A binder for this site on an archaeal TFIIB cyclin-like domain-containing protein has to suit a chemically mixed surface. Aromatic and aliphatic side chains lie among charged ones across helices and loops, and covering the greasy parts risks cutting their polar neighbors off from water.

The target sequence: MYRASDRVDNAEWIDHLEEACADLDLDDDACSTATDLFLSEIPDEERSKAATAAASLYAAALIRGQERPQSTVADAMGVSRLSVQQRWKPLLENAGFTPPTW

The starting binder, a 121-residue nanobody: QVQLVETGGGLVQPGGSLRLSCTASGFNIINNYMHWVRQAPGKGLEWLSGIVGIKAYIFYADSVKGRFTISRDNAKNTLYLQMNSLQPDDTAVYFCAKQEFISLYDSRYYWGQGTQVTVSS

Backbone model:
Amino acid sequence: MYRASDRVDNAEWIDHLEEACADLDLDDDACSTATDLFLSEIPDEERSKAATAAASLYAAALIRGQERPQSTVADAMGVSRLSVQQRWKPLLENAGFTPPTW
Amino acid sequence: QVQLVETGGGLVQPGGSLRLSCTASGFNIINNYMHWVRQAPGKGLEWLSGIVGIKAYIFYADSVKGRFTISRDNAKNTLYLQMNSLQPDDTAVYFCAKQEFISLYDSRYYWGQGTQVTVSS
Repeated sequence: MYRASDRVDNAEWIDHLEEACADLDLDDDACSTATDLFLSEIPDEERSKAATAAASLYAAALIRGQERPQSTVADAMGVSRLSVQQRWKPLLENAGFTPPTW
Repeated sequence: QVQLVETGGGLVQPGGSLRLSCTASGFNIINNYMHWVRQAPGKGLEWLSGIVGIKAYIFYADSVKGRFTISRDNAKNTLYLQMNSLQPDDTAVYFCAKQEFISLYDSRYYWGQGTQVTVSS
């Protein structure tokens, strides 16, 4: 979960995500999911935001059925593929993408 | 239209094995987060396992790790659950499910009719 101020405070990163979505040919639903995931898991350090954004794009594309290769997503956000691989599962888990407790 | 049909349930003795199948139509399982879920008599739903992505990222509930194995055959559009070392408390109706994300926090699930597994001596 995130606050409206988080959108304002990270508007530049949301713009970066939207540009990457266009480059990756992701639809509005996948891109919205990526933005929500990023804003829910904003890292403390600015230098970590690129990796978190890339992992958010990858995870969102994956769960929305529009998976792109990790290297392609990493290139779009200017990070290493390993950065995406190391972050996408924990990021989903921390955002509440855990096994349902039905 | 999305359809899921589970088969392979039945009666088995404790310690036995079964392999469940779930044939999907109306969508491709490779592009979707797919799950196995069970419901024991008089109980709620229990998530068992999930599989997602082209590289098949796989998740298990702790209660079934080491005994159950999820897999898929994308060419047959079929999801599998291999169940080993079955015990009476594994008795349940087993469902496969397709998860459709509405948003990060809201999903719609599509279910099959289920297949009964009964473990009894």

All structures and outcomes here were computed rather than measured, so they are plausible but untested predictions. Residues are numbered sequentially along each chain, not by an antibody scheme. At each step, a script made replacements in the baseline, the best design up to that point, and the variant was compared with it.

## Step 1: Y33F and I102W

The binder's Y33, in CDR1, rested against target F97, while I102, in CDR3, made a backbone hydrogen bond to target R64. What Y33F and I102W did to predicted binding was leave it about as it was, and the baseline stood. F33 touched target I63 as well as F97. The bond to R64 survived, as backbone bonds often do when a side chain changes.

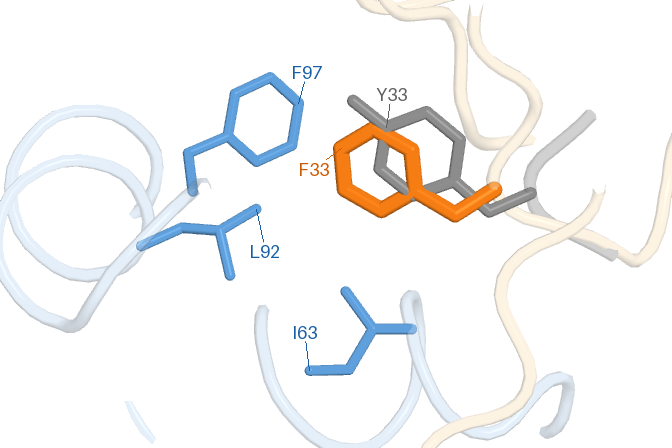
Y33F near target I63, L92 and F97, with the old side chain in gray, the new one in orange and target residues in blue. Only one of the repeated predictions is pictured each time, with dashes for its possible hydrogen bonds; the discussion ignores those that don't recur across predictions.

## Step 2: L104S

L104, in CDR3, lay against the target's helical residues T33, D36 and L37. L104S in the binder was expected to lower affinity for the target, and was dropped. The serine could not be placed with confidence, but so small and polar a side chain probably could not cover the patch as leucine had.

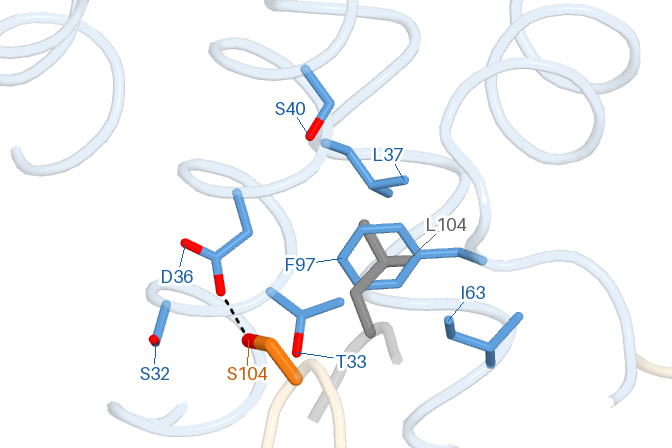
L104S with nearby target residues, including T33, D36 and L37.

## Step 3: Y105W

In CDR3, Y105 touched target M1 and hydrogen-bonded to its backbone and to target S40. At a glance, Y105W seemed to help modelled binding, and it entered the baseline. Tryptophan gave up those hydrogen bonds and spread across target M1, Y2 and D36, while binder Y57 gained contact with target L62. The broader ring may have been worth more than the hydroxyl's bonds.

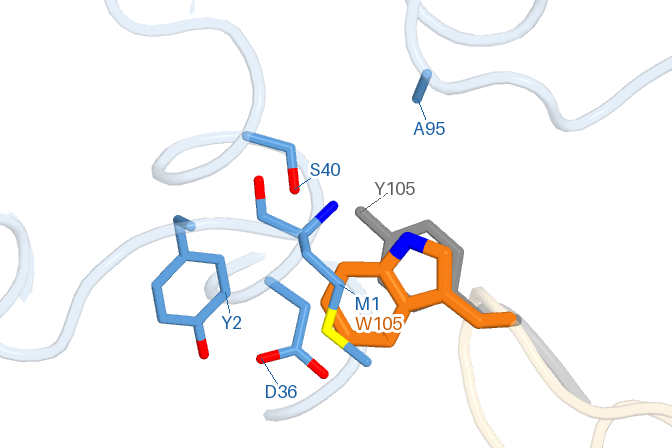
Y105W beside target M1, Y2, D36, S40 and A95.

## Step 4: Y57D and F101Y

Y57, in CDR2, hydrogen-bonded to target Y58 and Q70 and leaned on L62, W88 and K89. F101, in CDR3, sat against target I63, R64 and F97, with a backbone bond to R64. Together, Y57D and F101Y were predicted to disfavor binding, and neither was kept.

Y101 preserved the phenylalanine's contacts, whereas D57 held on to only target W88 and K89. New packing by binder Y33, W47 and F59 did not compensate. Partly burying a carboxylate or an added hydroxyl could have been costly, but the two effects could not be separated.

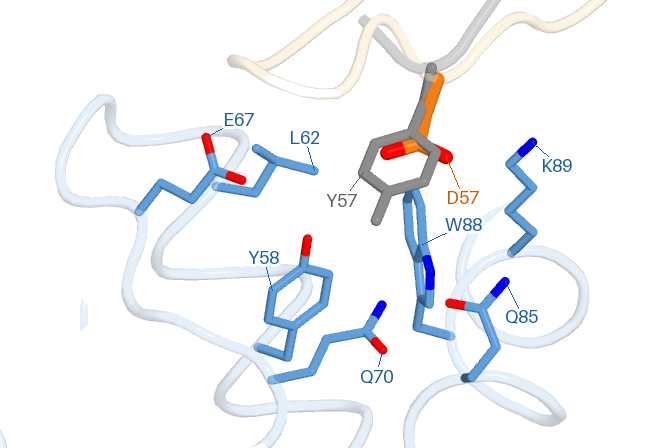
Y57D among target residues including Y58, L62, Q70, W88 and K89.

## Step 5: W105N

The binder's W105 covered target M1, Y2 and D36. What W105N did to computed binding was weaken it, so tryptophan stayed. Asparagine only grazed target M1 and A95. Since both tyrosine and asparagine ranked below tryptophan, this position appeared to reward a large aromatic surface.

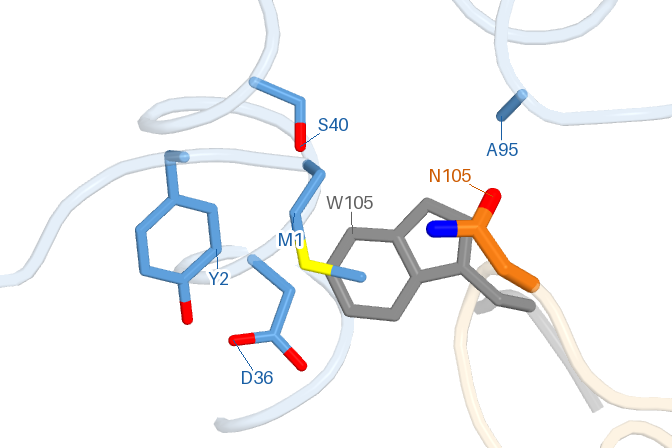
W105N near target M1, Y2, D36, S40 and A95.

## Step 6: G53E

G53, in CDR2, made only glancing contact with target L62 and E67. G53E was expected to lower affinity sharply, and was discarded. No reliable placement emerged for the glutamate. It may have lacked room, disturbed a loop shape that depended on glycine, or been repelled by target E67.

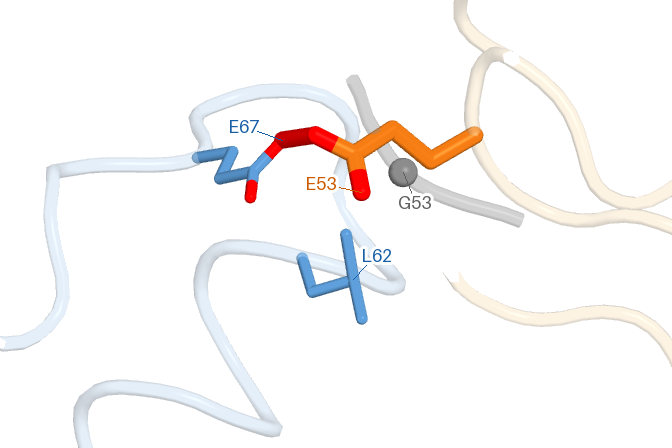
G53E next to target L62 and E67.

## Step 7: Y57Q

Binder Y57 still bonded to target Y58 and Q70 and touched L62, W88 and K89. On a quick look, Y57Q seemed neutral for predicted binding, and the baseline kept tyrosine. Glutamine retained only the contact with target W88. Binder F59 also settled against W88, and binder W47 lost target P100. The tyrosine's hydrogen bonds were apparently dispensable, so their loss alone was unlikely to explain step 4.

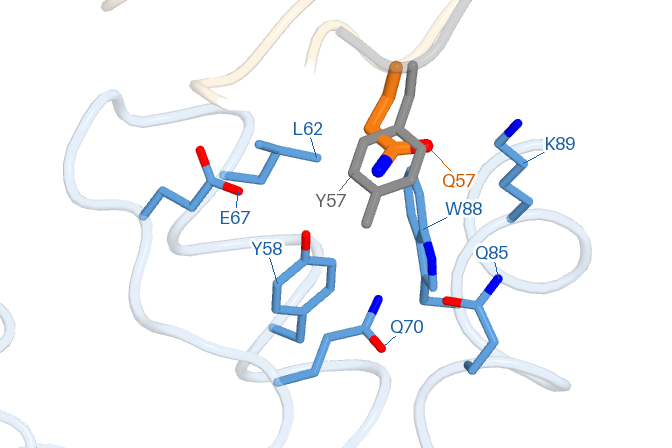
Y57Q with surrounding target residues, including Y58, Q70, W88 and K89.

## Step 8: Y33F and I54K

In this baseline, binder Y33 touched target F97 and T98. I54, in CDR2, lay against target E67 and made a backbone hydrogen bond to it. Y33F with I54K was computed to favor binding, and both were carried forward.

F33 traded target T98 for I63 while keeping F97, and K54 preserved the contacts with E67. A positive charge near that glutamate may have helped, although no salt bridge appeared. Y33F had been part of a neutral pair in step 1, but neither replacement was tried alone, so the credit belonged to the combination.

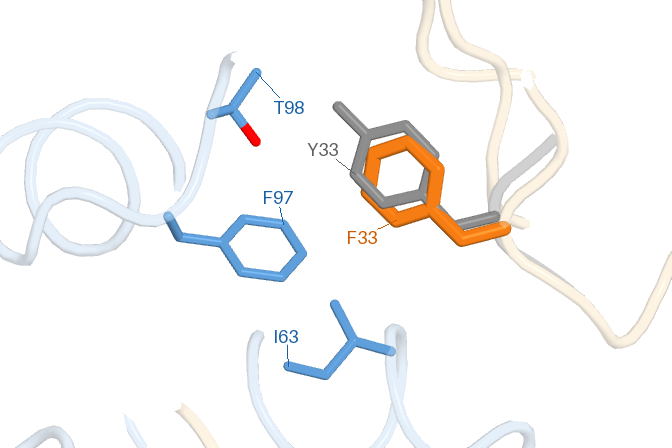
Y33F beside target I63, F97 and T98.

## Step 9: S103T

S103, in CDR3, just brushed target R64. What S103T did to modelled binding was leave it essentially unchanged, and serine remained. Threonine's contact with R64 was equally faint, suggesting that its extra methyl group had little to engage.

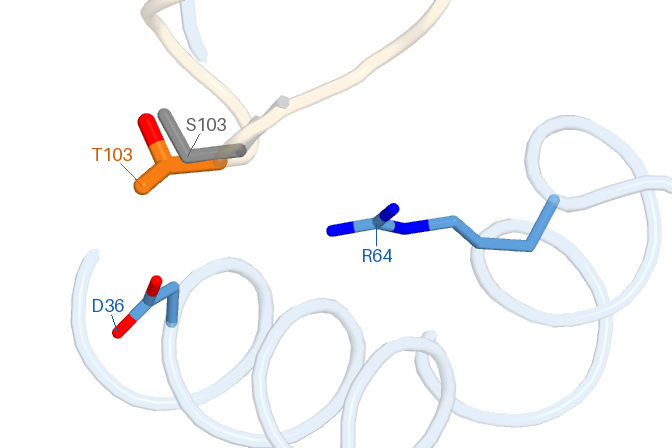
S103T near target D36 and R64.

## Step 10: I58P

I58, in CDR2, scarcely reached target K89. I58P in the binder was expected to raise affinity, and it joined the baseline. P58 made a backbone hydrogen bond to K89, necessarily through its carbonyl because proline has no amide hydrogen. The ring restricts backbone rotation and may have held this stretch in a shape suited to the target's helix.

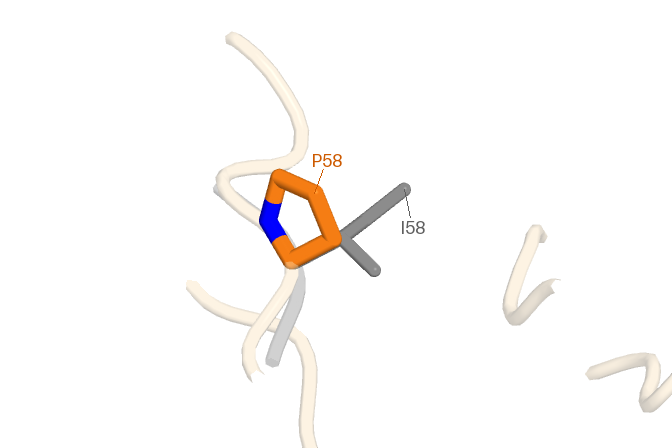
I58P, with no target residue close enough to be drawn.

## Step 11: V52L and F101M

V52, in CDR2, touched target L62, while binder F101 met target I63 and R64 and made its backbone bond to R64. V52L and F101M together had a roughly neutral influence on predicted binding and were not adopted.

L52 added target I63, and M101 added target F97. Meanwhile, binder F33 shifted from target I63 to T98, P58 lost its bond to target K89, and F59 lost target E93. The hydrophobic surfaces seemed to rearrange without net benefit.

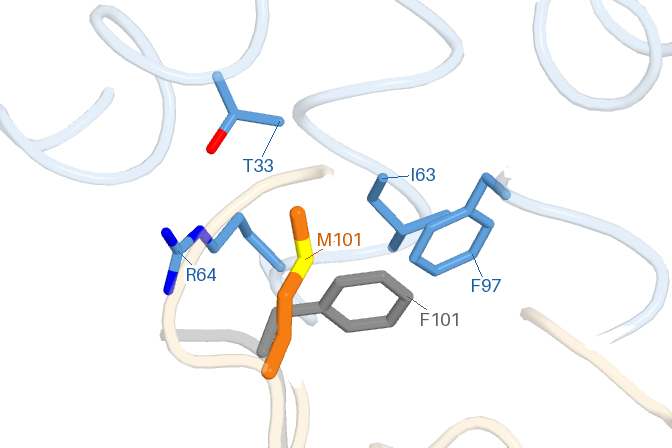
F101M among target T33, I63, R64 and F97.

## Step 12: F59T and Y109W

F59, in CDR2, lay across target W88, K89 and E93, and Y109, in CDR3, touched target P100 and W102. What F59T and Y109W did to predicted binding was weaken it, and both were dropped.

T59 made no lasting contact, and W109 kept only target W102. Also gone were the links from binder W47, Y57 and P58 to target P100, L62 and K89, respectively. Losing the phenyl ring was a plausible cause, though the bulkier W109 may have contributed.

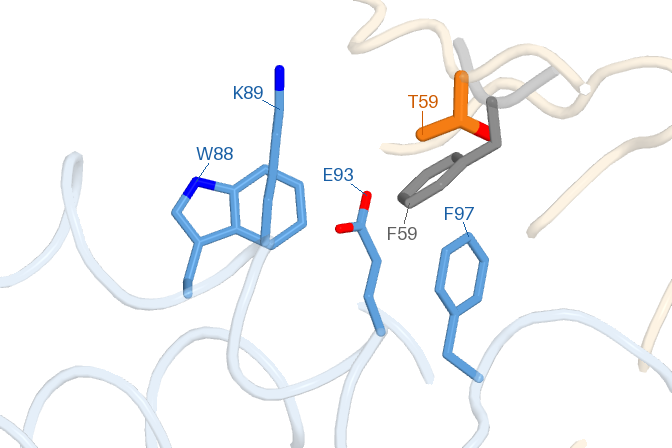
F59T facing target W88, K89, E93 and F97.

## Step 13: L104Y

Binder L104 still nestled against target T33, D36 and L37. L104Y was expected to lower affinity greatly, so leucine stayed. Tyrosine lost target T33 and extended to S40, A95 and F97, while binder I102 lost its backbone bond to target R64. The longer side chain probably displaced the loop. Alongside the serine result, this suggested a space sized for a medium hydrophobic residue.

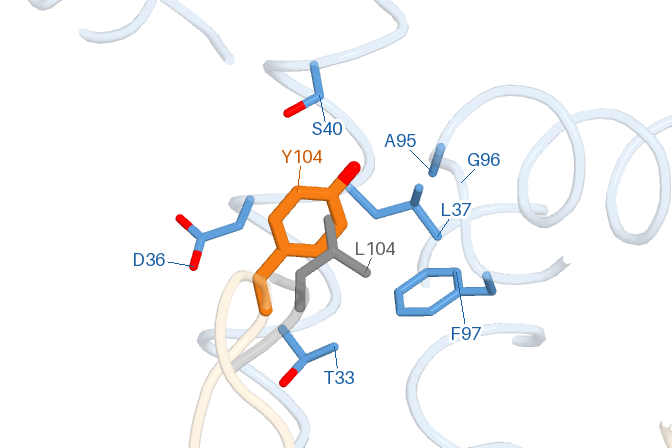
L104Y among target residues including T33, D36, L37, S40 and F97.

## Step 14: F59E

The binder's F59 spanned target W88, K89 and E93. In brief, F59E seemed to hurt computed binding badly, and it was rejected. Glutamate formed a salt bridge with K89 but gave up the ring's packing. Binder K54 gained a hydrogen bond to the backbone of target E67, but binder Y57, P58 and F101 each lost an interaction. An ion pair apparently could not replace aromatic coverage, particularly with the target's acidic E93 nearby.

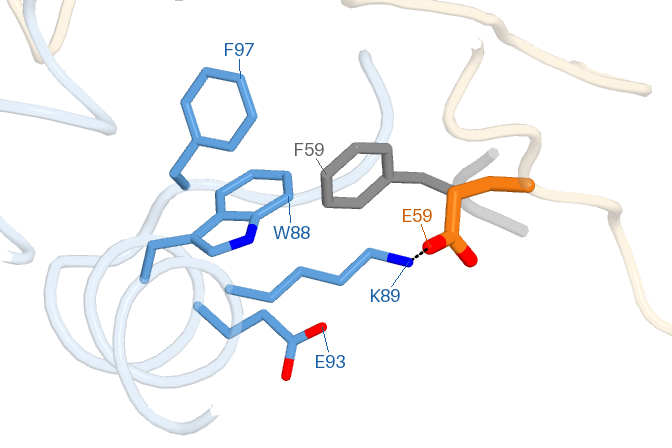
F59E beside target W88, K89, E93 and F97.

## Step 15: D106N

D106, in CDR3, had no persistent contact with the target. D106N was predicted to favor binding and became part of the baseline. Asparagine made no stable contact either, and binder W47 lost target P99 and P100, so the contacts did not explain the gain. Removing a negative charge may have eased repulsion from this acidic target.

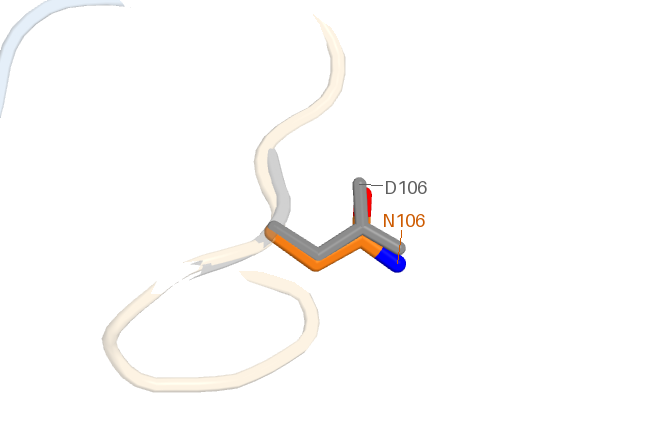
D106N, with no target residue near enough to appear.

## Step 16: Q99I

Q99, in CDR3, hydrogen-bonded to the backbone of target F97. What Q99I did to modelled binding was weaken it severely, and glutamine was retained. Isoleucine found no steady partner on the target. Binder L104 lost target T33, although F59 gained target L92. The glutamine amide likely satisfied a backbone polar group and helped position CDR3, which a branched hydrocarbon could not do.

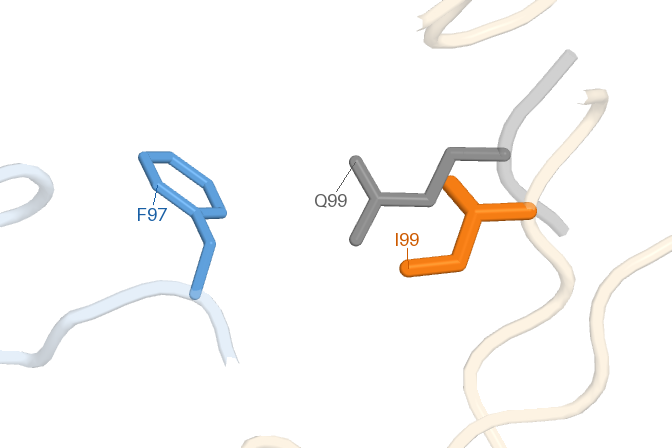
Q99I next to target F97.

## Step 17: G53N

Binder G53 lightly touched target L62 and E67. G53N was expected to lower affinity steeply, and the baseline held. Asparagine pressed against L62 and hydrogen-bonded to target Y58, while binder Y57 lost both partners. Binder F33 gained target L62 and L92, and F101 lost its packing against target R64. Because neutral asparagine and charged glutamate both fared so poorly, crowding or backbone geometry was a likelier cause than charge.

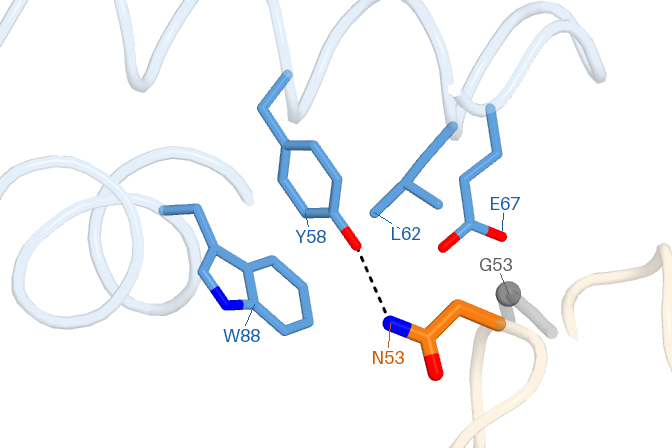
G53N near target Y58, L62, E67 and W88.

## What this target wants

The best design was the baseline from step 15, carrying Y33F, I54K, I58P, Y105W and D106N. It ranked far above the start in predicted binding, and its interface was modelled with confidence.

Its sequence: QVQLVETGGGLVQPGGSLRLSCTASGFNIINNFMHWVRQAPGKGLEWLSGIVGKKAYPFYADSVKGRFTISRDNAKNTLYLQMNSLQPDDTAVYFCAKQEFISLWNSRYYWGQGTQVTVSS

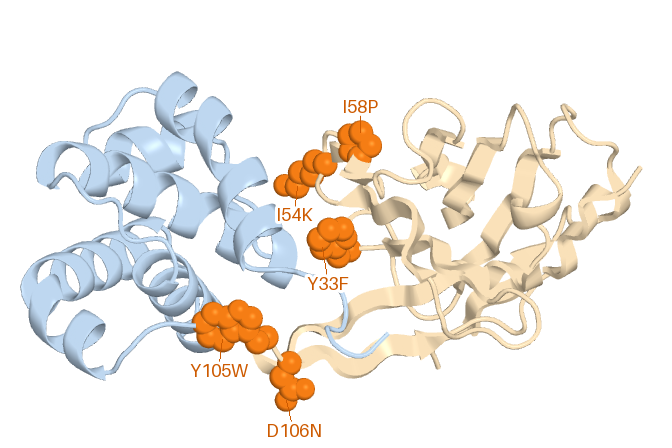
The final complex, with the target in pale blue, the binder in pale orange and side chains that differ from the start as orange spheres.

The predictions favored broad hydrophobic coverage. Binder F33, H35, W47 and F59 gathered around target F97, while framework residues V37, L45, W47 and W111 joined Y109 around target W102, although the framework was never varied. Among binder positions, the clearest preferences were tryptophan at 105 against the target's N-terminus, leucine at 104 against target T33, D36 and L37, and phenylalanine at 59 across target W88, K89 and E93.

They also favored backbone hydrogen bonds and residues likely to preserve loop shape. On the binder, that meant glutamine at 99 for the backbone of target F97, glycine at 53 and proline at 58, with backbone bonds from 101 and 102 to target R64 and from 54 to target E67. Binder F33 and K54 were preferred as a pair, as was asparagine over aspartate at 106. Glutamine at 57, threonine at 103 and the paired hydrophobic replacements at 52 and 101 were tolerated.

The binder changes to avoid, by these predictions, were adding bulk at 53, putting an acid at 59, removing the amide at 99, shrinking 105, and making 104 much smaller or larger. A new salt bridge or hydrogen bond was a poor trade when it came at the expense of the surrounding fit.